# Mutations in a nanobody directed at UDP-3-O-[3-hydroxymyristoyl] glucosamine N-acyltransferase

The target is UDP-3-O-[3-hydroxymyristoyl] glucosamine N-acyltransferase from Enterobacterales.

Target sequence: MPSIRLADLAQQLDAELHGDGDIVITGVASMQSAQTGHITFMVNPKYREHLGLCQASAVVMTQDDLPFAKSAALVVKNPT

Starting nanobody (VHH), numbered sequentially rather than by an antibody scheme: QVQLVESGGGLVQAGGSLRLSCAASGFTFSDALMRWYRQAPGKEREWVAAINPGDGKTYYADSVKGRFTISRDNAKNTVYLQMNSLKPEDTAVYYCNVIARRSPRSSDFYWGQGTQVTVSA

Co-folded model of the target and the binder:
């Protein structure tokens, strides 16, 4: 995956950006394996409190997930 | 400019209570999602609690549920953390956090400098 600035990725996903838009994303990974430069997705609400253990540079989530965000977040309108 | 100033930390015996305050300025407080984090020595910063603007819904980490209560006073631009039944494991620097709008479609995370809480056995 070519690198992209988080602000540009937010625009491509039609997401609200929470955090530093200058973060550079180089890949996608699962929440458990993500590291600096990775974006991941919050897919299961029961893992909201586990966001604090996630090493991803940014997480795609919904508005209801935002109170738990620890890193930069891309908030999408609906999960569908 | 966004400012968050924590206070109320100190030394307390296990089983005791403390109330932390975070005075906020430089943003529209009533619209802001306010949070508490903590960082114990040698550990990563840990989410503790959050309170939504508007509906005031509260959220807690499992480790503090039933013992800690987050609240806000929009008239005083202040968020509180009431900490009861404190344990030595609660020893940490406690940080106030806000997610505040930077532009129409973006916001940023802002942090206070922290207040030390020490719980002795």
């Amino acid at each position: 995956m070519p690198s992209i600035r988080l602000a540009d990725l937010a625009q491509q996903l039609d997401a609200e950006l929470h955090g530093d838009g200058d973060i550079v994303i180089t890949g996608v990974a699962s929440m458990q394996s993500a590291q600096t430069g990775h974006i991941t997705f919050m897919v299961n609400p029961k893992y909201r409190e586990h966001l604090g253990l996630c090493q991803a540079s940014a997480v795609v989530m919904t508005q209801d997930d935002l109170p738990f965000a620890k890193s930069a977040a891309l908030v999408v309108k609906n999960p569908t | 400019q966004v400012q968050l100033v924590e206070s109320g930390g100190g030394l307390v015996q296990a089983g005791g209570s403390l109330r932390l305050s975070c005075a906020a300025s430089g943003f529209t407080f009533s619209d802001a999602l306010m949070r508490w984090y903590r960082q114990a020595p040698g550990k990563e910063r840990e989410w503790v609690a959050a309170i939504n603007p508007g509906d005031g819904k509260t959220y807690y980490a499992d480790s503090v549920k039933g013992r800690f209560t987050i609240s806000r006073d929009n008239a005083k631009n202040t968020v509180y953390l009431q900490m009861n039944s404190l344990k030595p494991e609660d020893t940490a620097v406690y940080y106030c956090n806000v997610i505040a709008r930077r532009s129409p479609r973006s916001s940023d995370f802002y942090w206070g400098q922290g207040t030390q809480v020490t719980v002795s056995a």

All structures and binding effects described here are computed predictions, not measurements.

## Candidate 1: Y59→V, R102→Y, D108→Y, F109→V

Under Y59→V, R102→Y, D108→Y and F109→V, predicted affinity falls far below that of the starting design, which remains the baseline. Originally, binder Y59 rests against target P67 and F68, binder R102 and D108 meet target G19, and binder F109 covers target H18, G19, A69 and S71. The candidate cannot be placed reliably, so its new contacts are unknown.

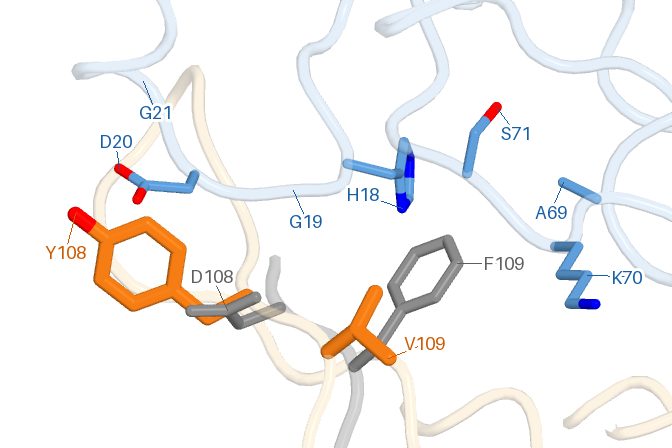
F109→V and D108→Y near target H18, G19 and A69, with old side chains gray, new ones orange and target residues blue. In every panel, a dashed line is a polar contact in that particular model; the text counts only contacts that most of the models share.

## Candidate 2: I99→Y, R105→M, S107→R, F109→P

The set I99→Y, R105→M, S107→R and F109→P is predicted to underperform the baseline. In the baseline's CDR3 loop, R105 forms a salt bridge with target D14, while binder R105 and S107 pair backbone to backbone with target L17. Methionine removes the charge and proline may distort the loop, although no dependable model of the complex confirms either explanation.

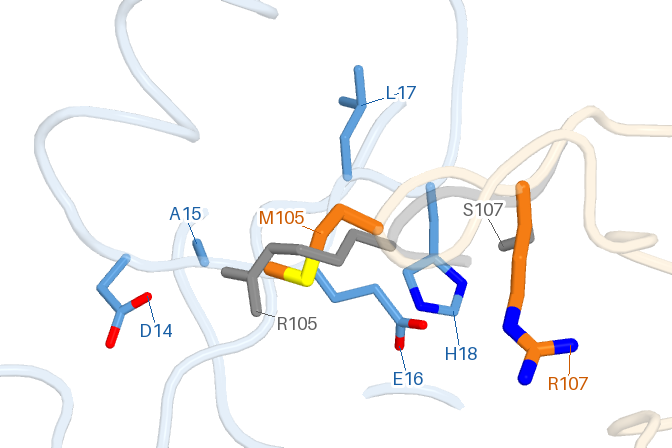
S107→R and R105→M beside target D14 through H18.

## Candidate 3: R35→T, Y59→F, R102→T, S107→R

The computed outcome of R35→T, Y59→F, R102→T and S107→R is a strongly destabilized complex. Baseline R35, in CDR1, hydrogen-bonds to the backbone of target P67 and A69, and baseline S107 to target H18. Threonine may be too short for the former role and arginine too large for the latter, but the new geometry is uncertain.

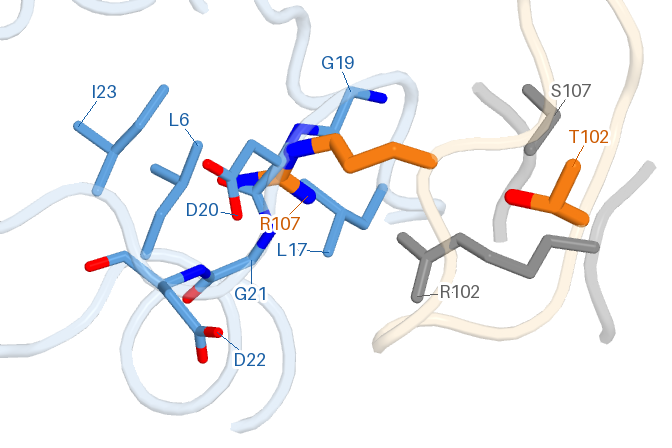
S107→R and R102→T, superimposed on the baseline pose, near target L17, G19 and D20.

## Candidate 4: L33→I, I99→Y, R101→Y, S106→V

With L33→I, I99→Y, R101→Y and S106→V, expected affinity moves sharply downward. Baseline L33 and I99 share target L66 as a hydrophobic partner, while binder R101 grazes target E16 and binder S106 lies against target L17. No reliable pose emerges. The tyrosines could crowd the interface, but their effects cannot be separated from the others.

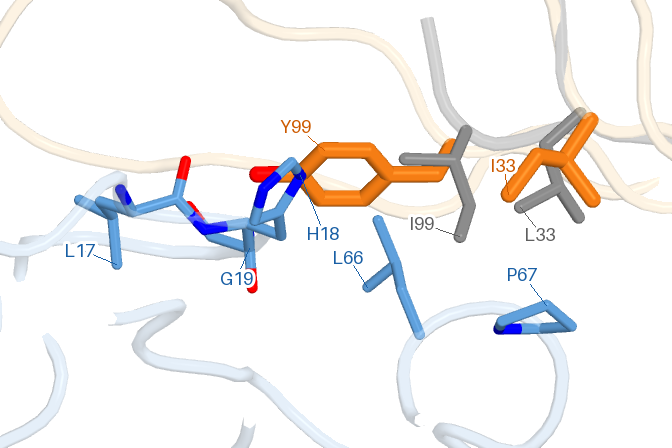
I99→Y and L33→I, overlaid on the baseline pose, with target H18, L66 and P67.

## Candidate 5: D108→T

D108→T roughly matches the baseline in predicted binding and is not retained. The aspartate sits against target G19, whereas threonine only brushes target G19 and D20. Neither the negative charge nor the close packing at this position appears important.

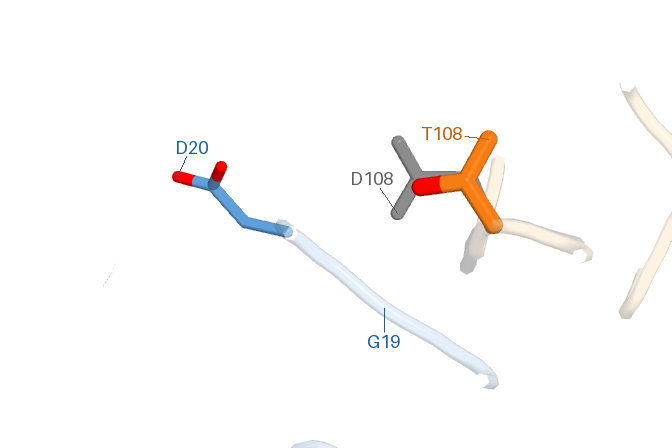
D108→T next to target G19 and D20.

## Candidate 6: L33→I, R101→K, R102→T, D108→A

Together, L33→I, R101→K, R102→T and D108→A stabilize the modelled complex, and this candidate becomes the baseline. Binder I33 preserves the hydrophobic contact with target L66 and P67. Binder K101 and T102 have no persistent partner, so the hydrogen bond from position 102 to target G19 disappears, and binder A108 only skims that glycine. These diminished contacts do not explain the gain, which belongs to the set as a whole.

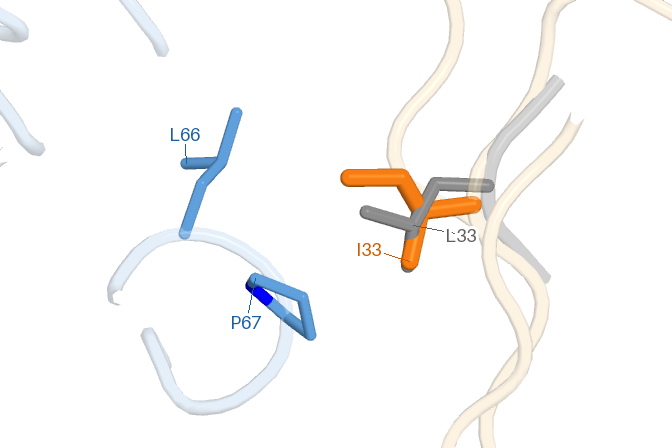
L33→I with target L66 and P67.

## Candidate 7: N52→F, S107→T

Under N52→F and S107→T, predicted affinity drops steeply. Baseline N52 scarcely reaches target P67, whereas baseline S107 fits against target H18, hydrogen-bonds to it, and pairs with the backbone of target L17 and G19. Threonine keeps the hydroxyl but adds a methyl group that may not fit. Without a trustworthy pose, the bulky phenylalanine is also a possible cause.

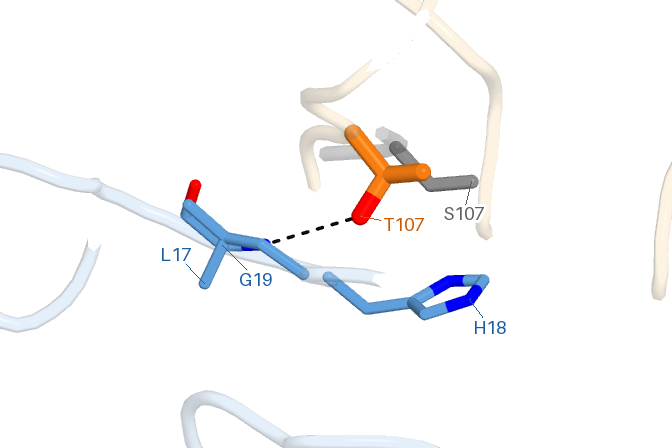
S107→T alongside target L17, H18 and G19.

## Candidate 8: A50→S

A50→S underperforms the baseline in computed binding. Alanine, in CDR2, contacts target P67; serine keeps that contact and adds a hydrogen bond to the proline's backbone. The contacts alone do not account for the loss. One possibility is that stripping water from the hydroxyl costs more than the new bond returns.

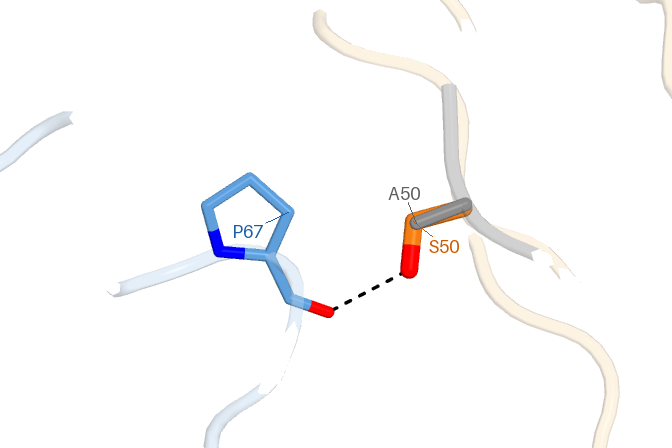
A50→S beside target P67.

## Candidate 9: Y59→I, I99→V

The predicted outcome of Y59→I and I99→V is a much less stable complex. Baseline Y59 lies against target P67 and F68, and baseline I99 against target L66. Aromatic rings stack well on proline, and both mutations shrink a side chain, so reduced packing is plausible. The candidate's own binding mode is unresolved.

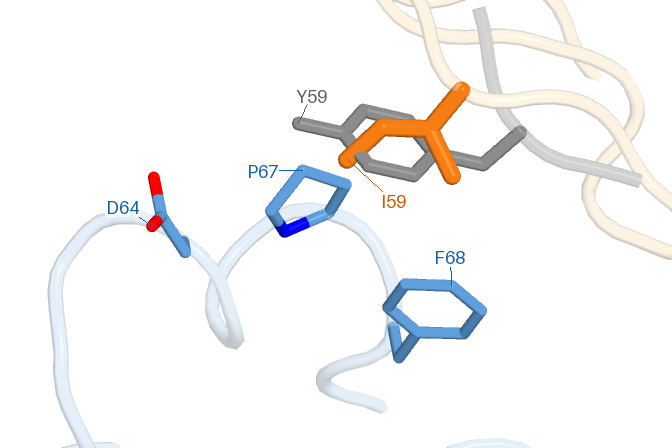
Y59→I near target D64, P67 and F68.

## Candidate 10: I33→F, R35→Y, S107→E, F109→L

With I33→F, R35→Y, S107→E and F109→L, modelled affinity moves far downward. Baseline I33 and R35 converge on target P67, and baseline S107 and F109 on target H18. New rings may overfill the space by the proline, and glutamate may disturb the serine's backbone pairing, but there is no credible pose to check.

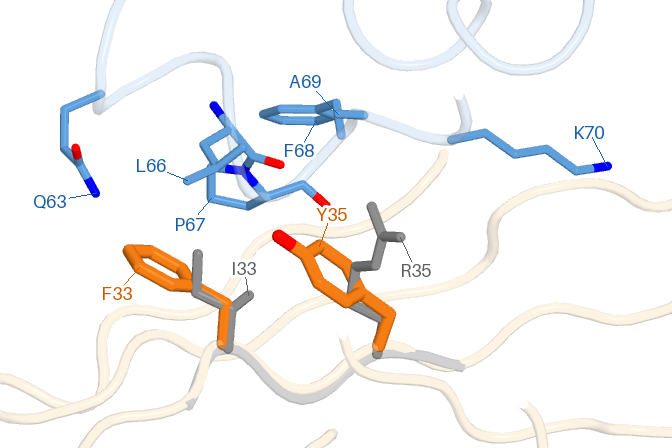
R35→Y and I33→F, placed on the baseline pose, near target L66, P67 and A69.

## Candidate 11: K101→R, S106→V

The pair K101→R and S106→V is predicted to outperform the baseline and is carried forward. Where lysine has no lasting contact, the restored arginine forms a salt bridge with target E16. Valine, like serine, touches target L17, but offers a more hydrophobic surface. Either mutation could supply the gain, since neither is tested alone.

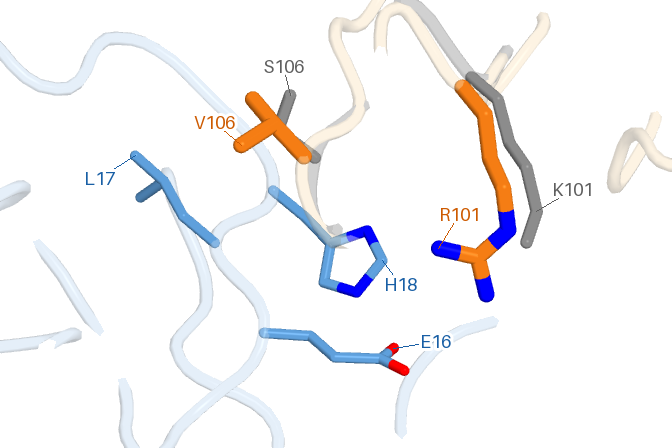
S106→V and K101→R with target E16, L17 and H18.

## Candidate 12: A50→I, I99→M, S107→Y, F109→N

Combining A50→I, I99→M, S107→Y and F109→N greatly destabilizes the computed complex. The baseline's small A50 and S107 sit close to target P67 and H18, respectively, where much larger side chains may not fit. Binder I99 and F109 also contribute packing in the baseline, and with the new orientation undetermined, the cause remains open.

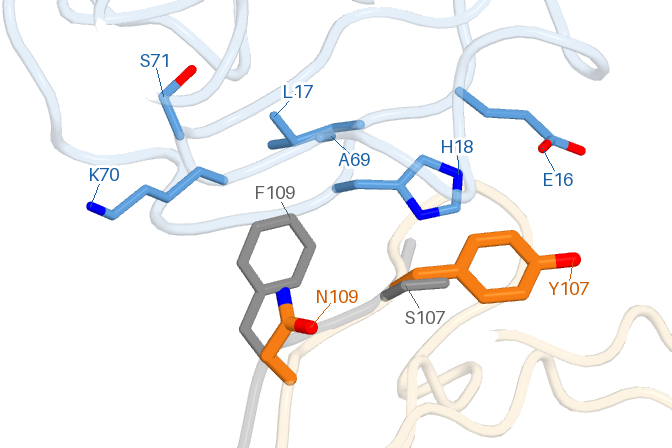
S107→Y and F109→N near target L17, H18, A69 and S71.

## Candidate 13: R35→K, A50→L, N52→Q, R105→K

Under R35→K, A50→L, N52→Q and R105→K, expected affinity declines severely. Baseline R35 bonds to the backbone of target P67 and A69, and baseline R105 engages both the charge and the backbone of target D14. Lysine retains the charge but lacks arginine's broad, planar hydrogen-bonding group. That difference, or crowding by leucine, could matter, although no convincing pose is obtained.

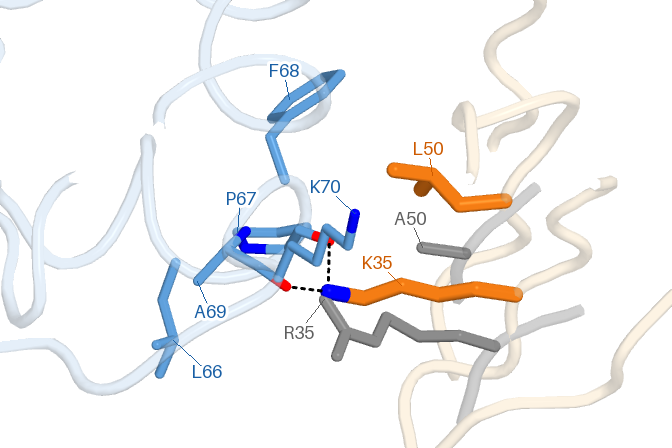
R35→K and A50→L beside target L66 through K70.

## Candidate 14: Y59→K, R101→Y

The pair Y59→K and R101→Y falls far short of the baseline in predicted binding. A charged chain replaces the ring that meets target P67 and F68, and tyrosine cannot reproduce the salt bridge to target E16. The new contacts are unknown. Candidate 6 fares well without that bridge, which points tentatively toward binder position 59 or the tyrosine's bulk.

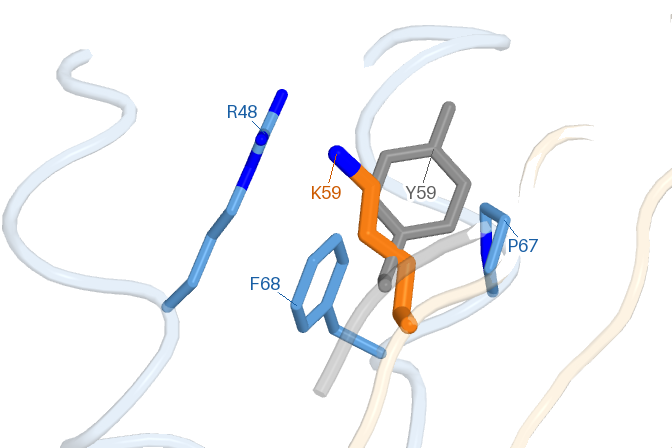
Y59→K near target R48, P67 and F68.

## Candidate 15: Y59→F, R105→G, S107→A, F109→L

The modelled outcome of Y59→F, R105→G, S107→A and F109→L is a large loss of complex stability. Glycine removes the side chain that engages target D14 and E16, and alanine removes the hydroxyl available to target H18. These losses may loosen CDR3, but the candidate lacks a reliable pose, and the mutations at the aromatic positions may also contribute.

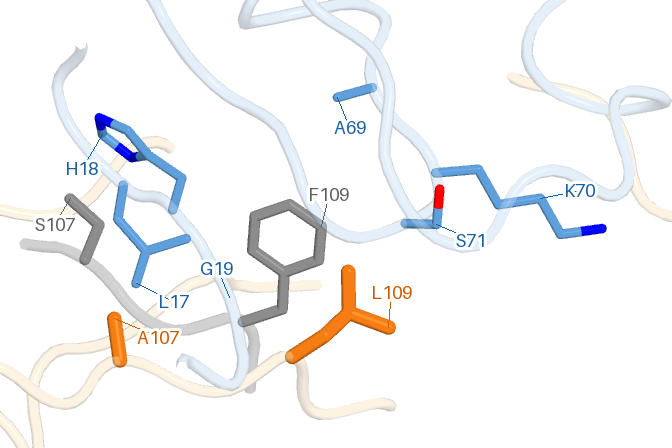
F109→L and S107→A with target L17, H18, G19 and A69.

## Candidate 16: F109→E

Under F109→E, predicted affinity moves upward, and the candidate becomes the baseline. Phenylalanine lies against target H18, A69, K70 and S71, whereas glutamate only grazes H18.

Elsewhere, binder I99 gains packing against target H18, and binder R105 gains a hydrogen bond to the backbone of target A15. Binder Y37 loses its bond to target A69, and binder A50 and S107 lose packing against target P67 and H18. The benefit may reflect this resettling or a general attraction toward target K70, although no salt bridge to that lysine appears.

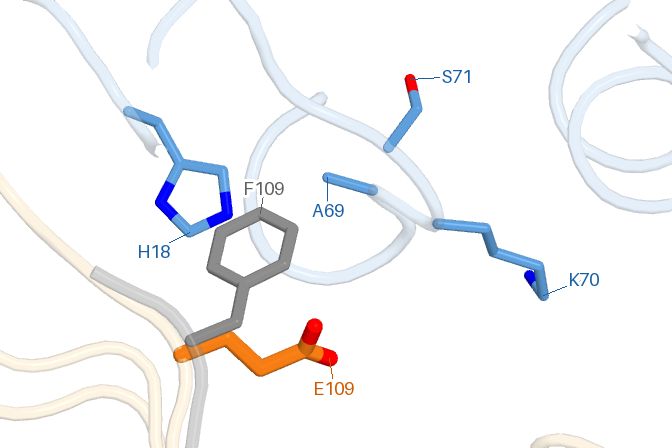
F109→E near target H18, A69, K70 and S71.

## Candidate 17: Y59→M, I99→T, R105→N, V106→W

The set Y59→M, I99→T, R105→N and V106→W is expected to bind far more weakly than the baseline. It removes the ring at target P67 and F68, makes the partner of target H18 and L66 more polar, eliminates the charge facing target D14, and adds bulk beside target L17. Any of these could hurt, and no dependable structure distinguishes them.

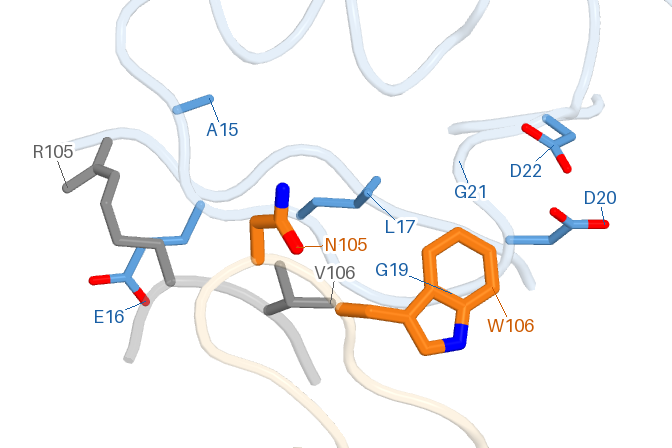
R105→N and V106→W, superimposed on the baseline pose, near target A15, E16 and L17.

## Candidate 18: A50→V

A50→V leaves the predicted stability of the complex about unchanged and is not adopted. Alanine now makes only marginal contact with target P67, and valine packs against it. However, binder W47 loses its hydrogen bond to that proline and its contact with target K70, and binder Y59 no longer rests on the proline. The gain and losses appear to cancel.

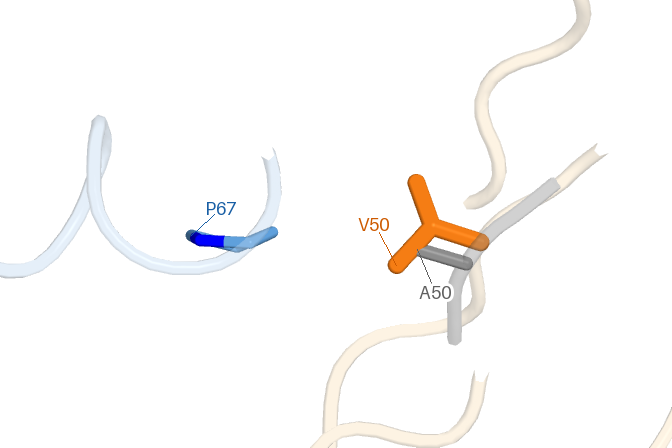
A50→V next to target P67.

## The resulting design and the target's preferences

The best design is candidate 16, which carries L33→I, R102→T, S106→V, D108→A and F109→E. It is predicted to bind far better than the starting nanobody, with moderate confidence in the modelled interface.

Final sequence: QVQLVESGGGLVQAGGSLRLSCAASGFTFSDAIMRWYRQAPGKEREWVAAINPGDGKTYYADSVKGRFTISRDNAKNTVYLQMNSLKPEDTAVYYCNVIARTSPRVSAEYWGQGTQVTVSA

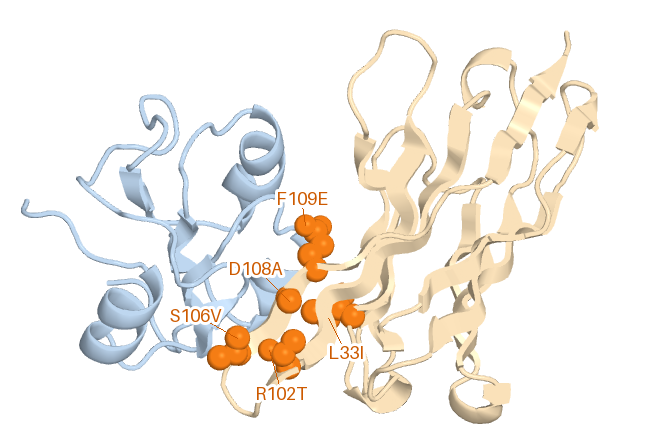
The whole final complex, with the target pale blue, the binder pale orange and side chains that differ from the start as orange spheres.

The predictions favor a binder that engages two target segments. Along target D14 to G19, they favor backbone pairing by binder R105 and S107, a small serine facing target H18, and arginines at binder positions 105 and 101 opposite the acidic target D14 and E16. Binder V106 supplies a compact nonpolar partner for target L17.

Along target L66 to K70, they favor aliphatic side chains at binder positions 33 and 99, the aromatic Y59 and the unvaried W47 over target P67 and F68, and binder R35 reaching the target backbone. Most of these preferences are inferred from contacts and combined mutations. Single mutations show that binder position 109 does better with glutamate than phenylalanine, position 108 can do without its charge, and position 50 accepts alanine or valine.

The predictions disfavor serine at binder position 50 and every tested combination that replaces binder R35, Y59, I99, R105 or S107. They favor preserving that core and varying the neighboring CDR3 positions, where more contact with the target does not necessarily mean stronger predicted binding.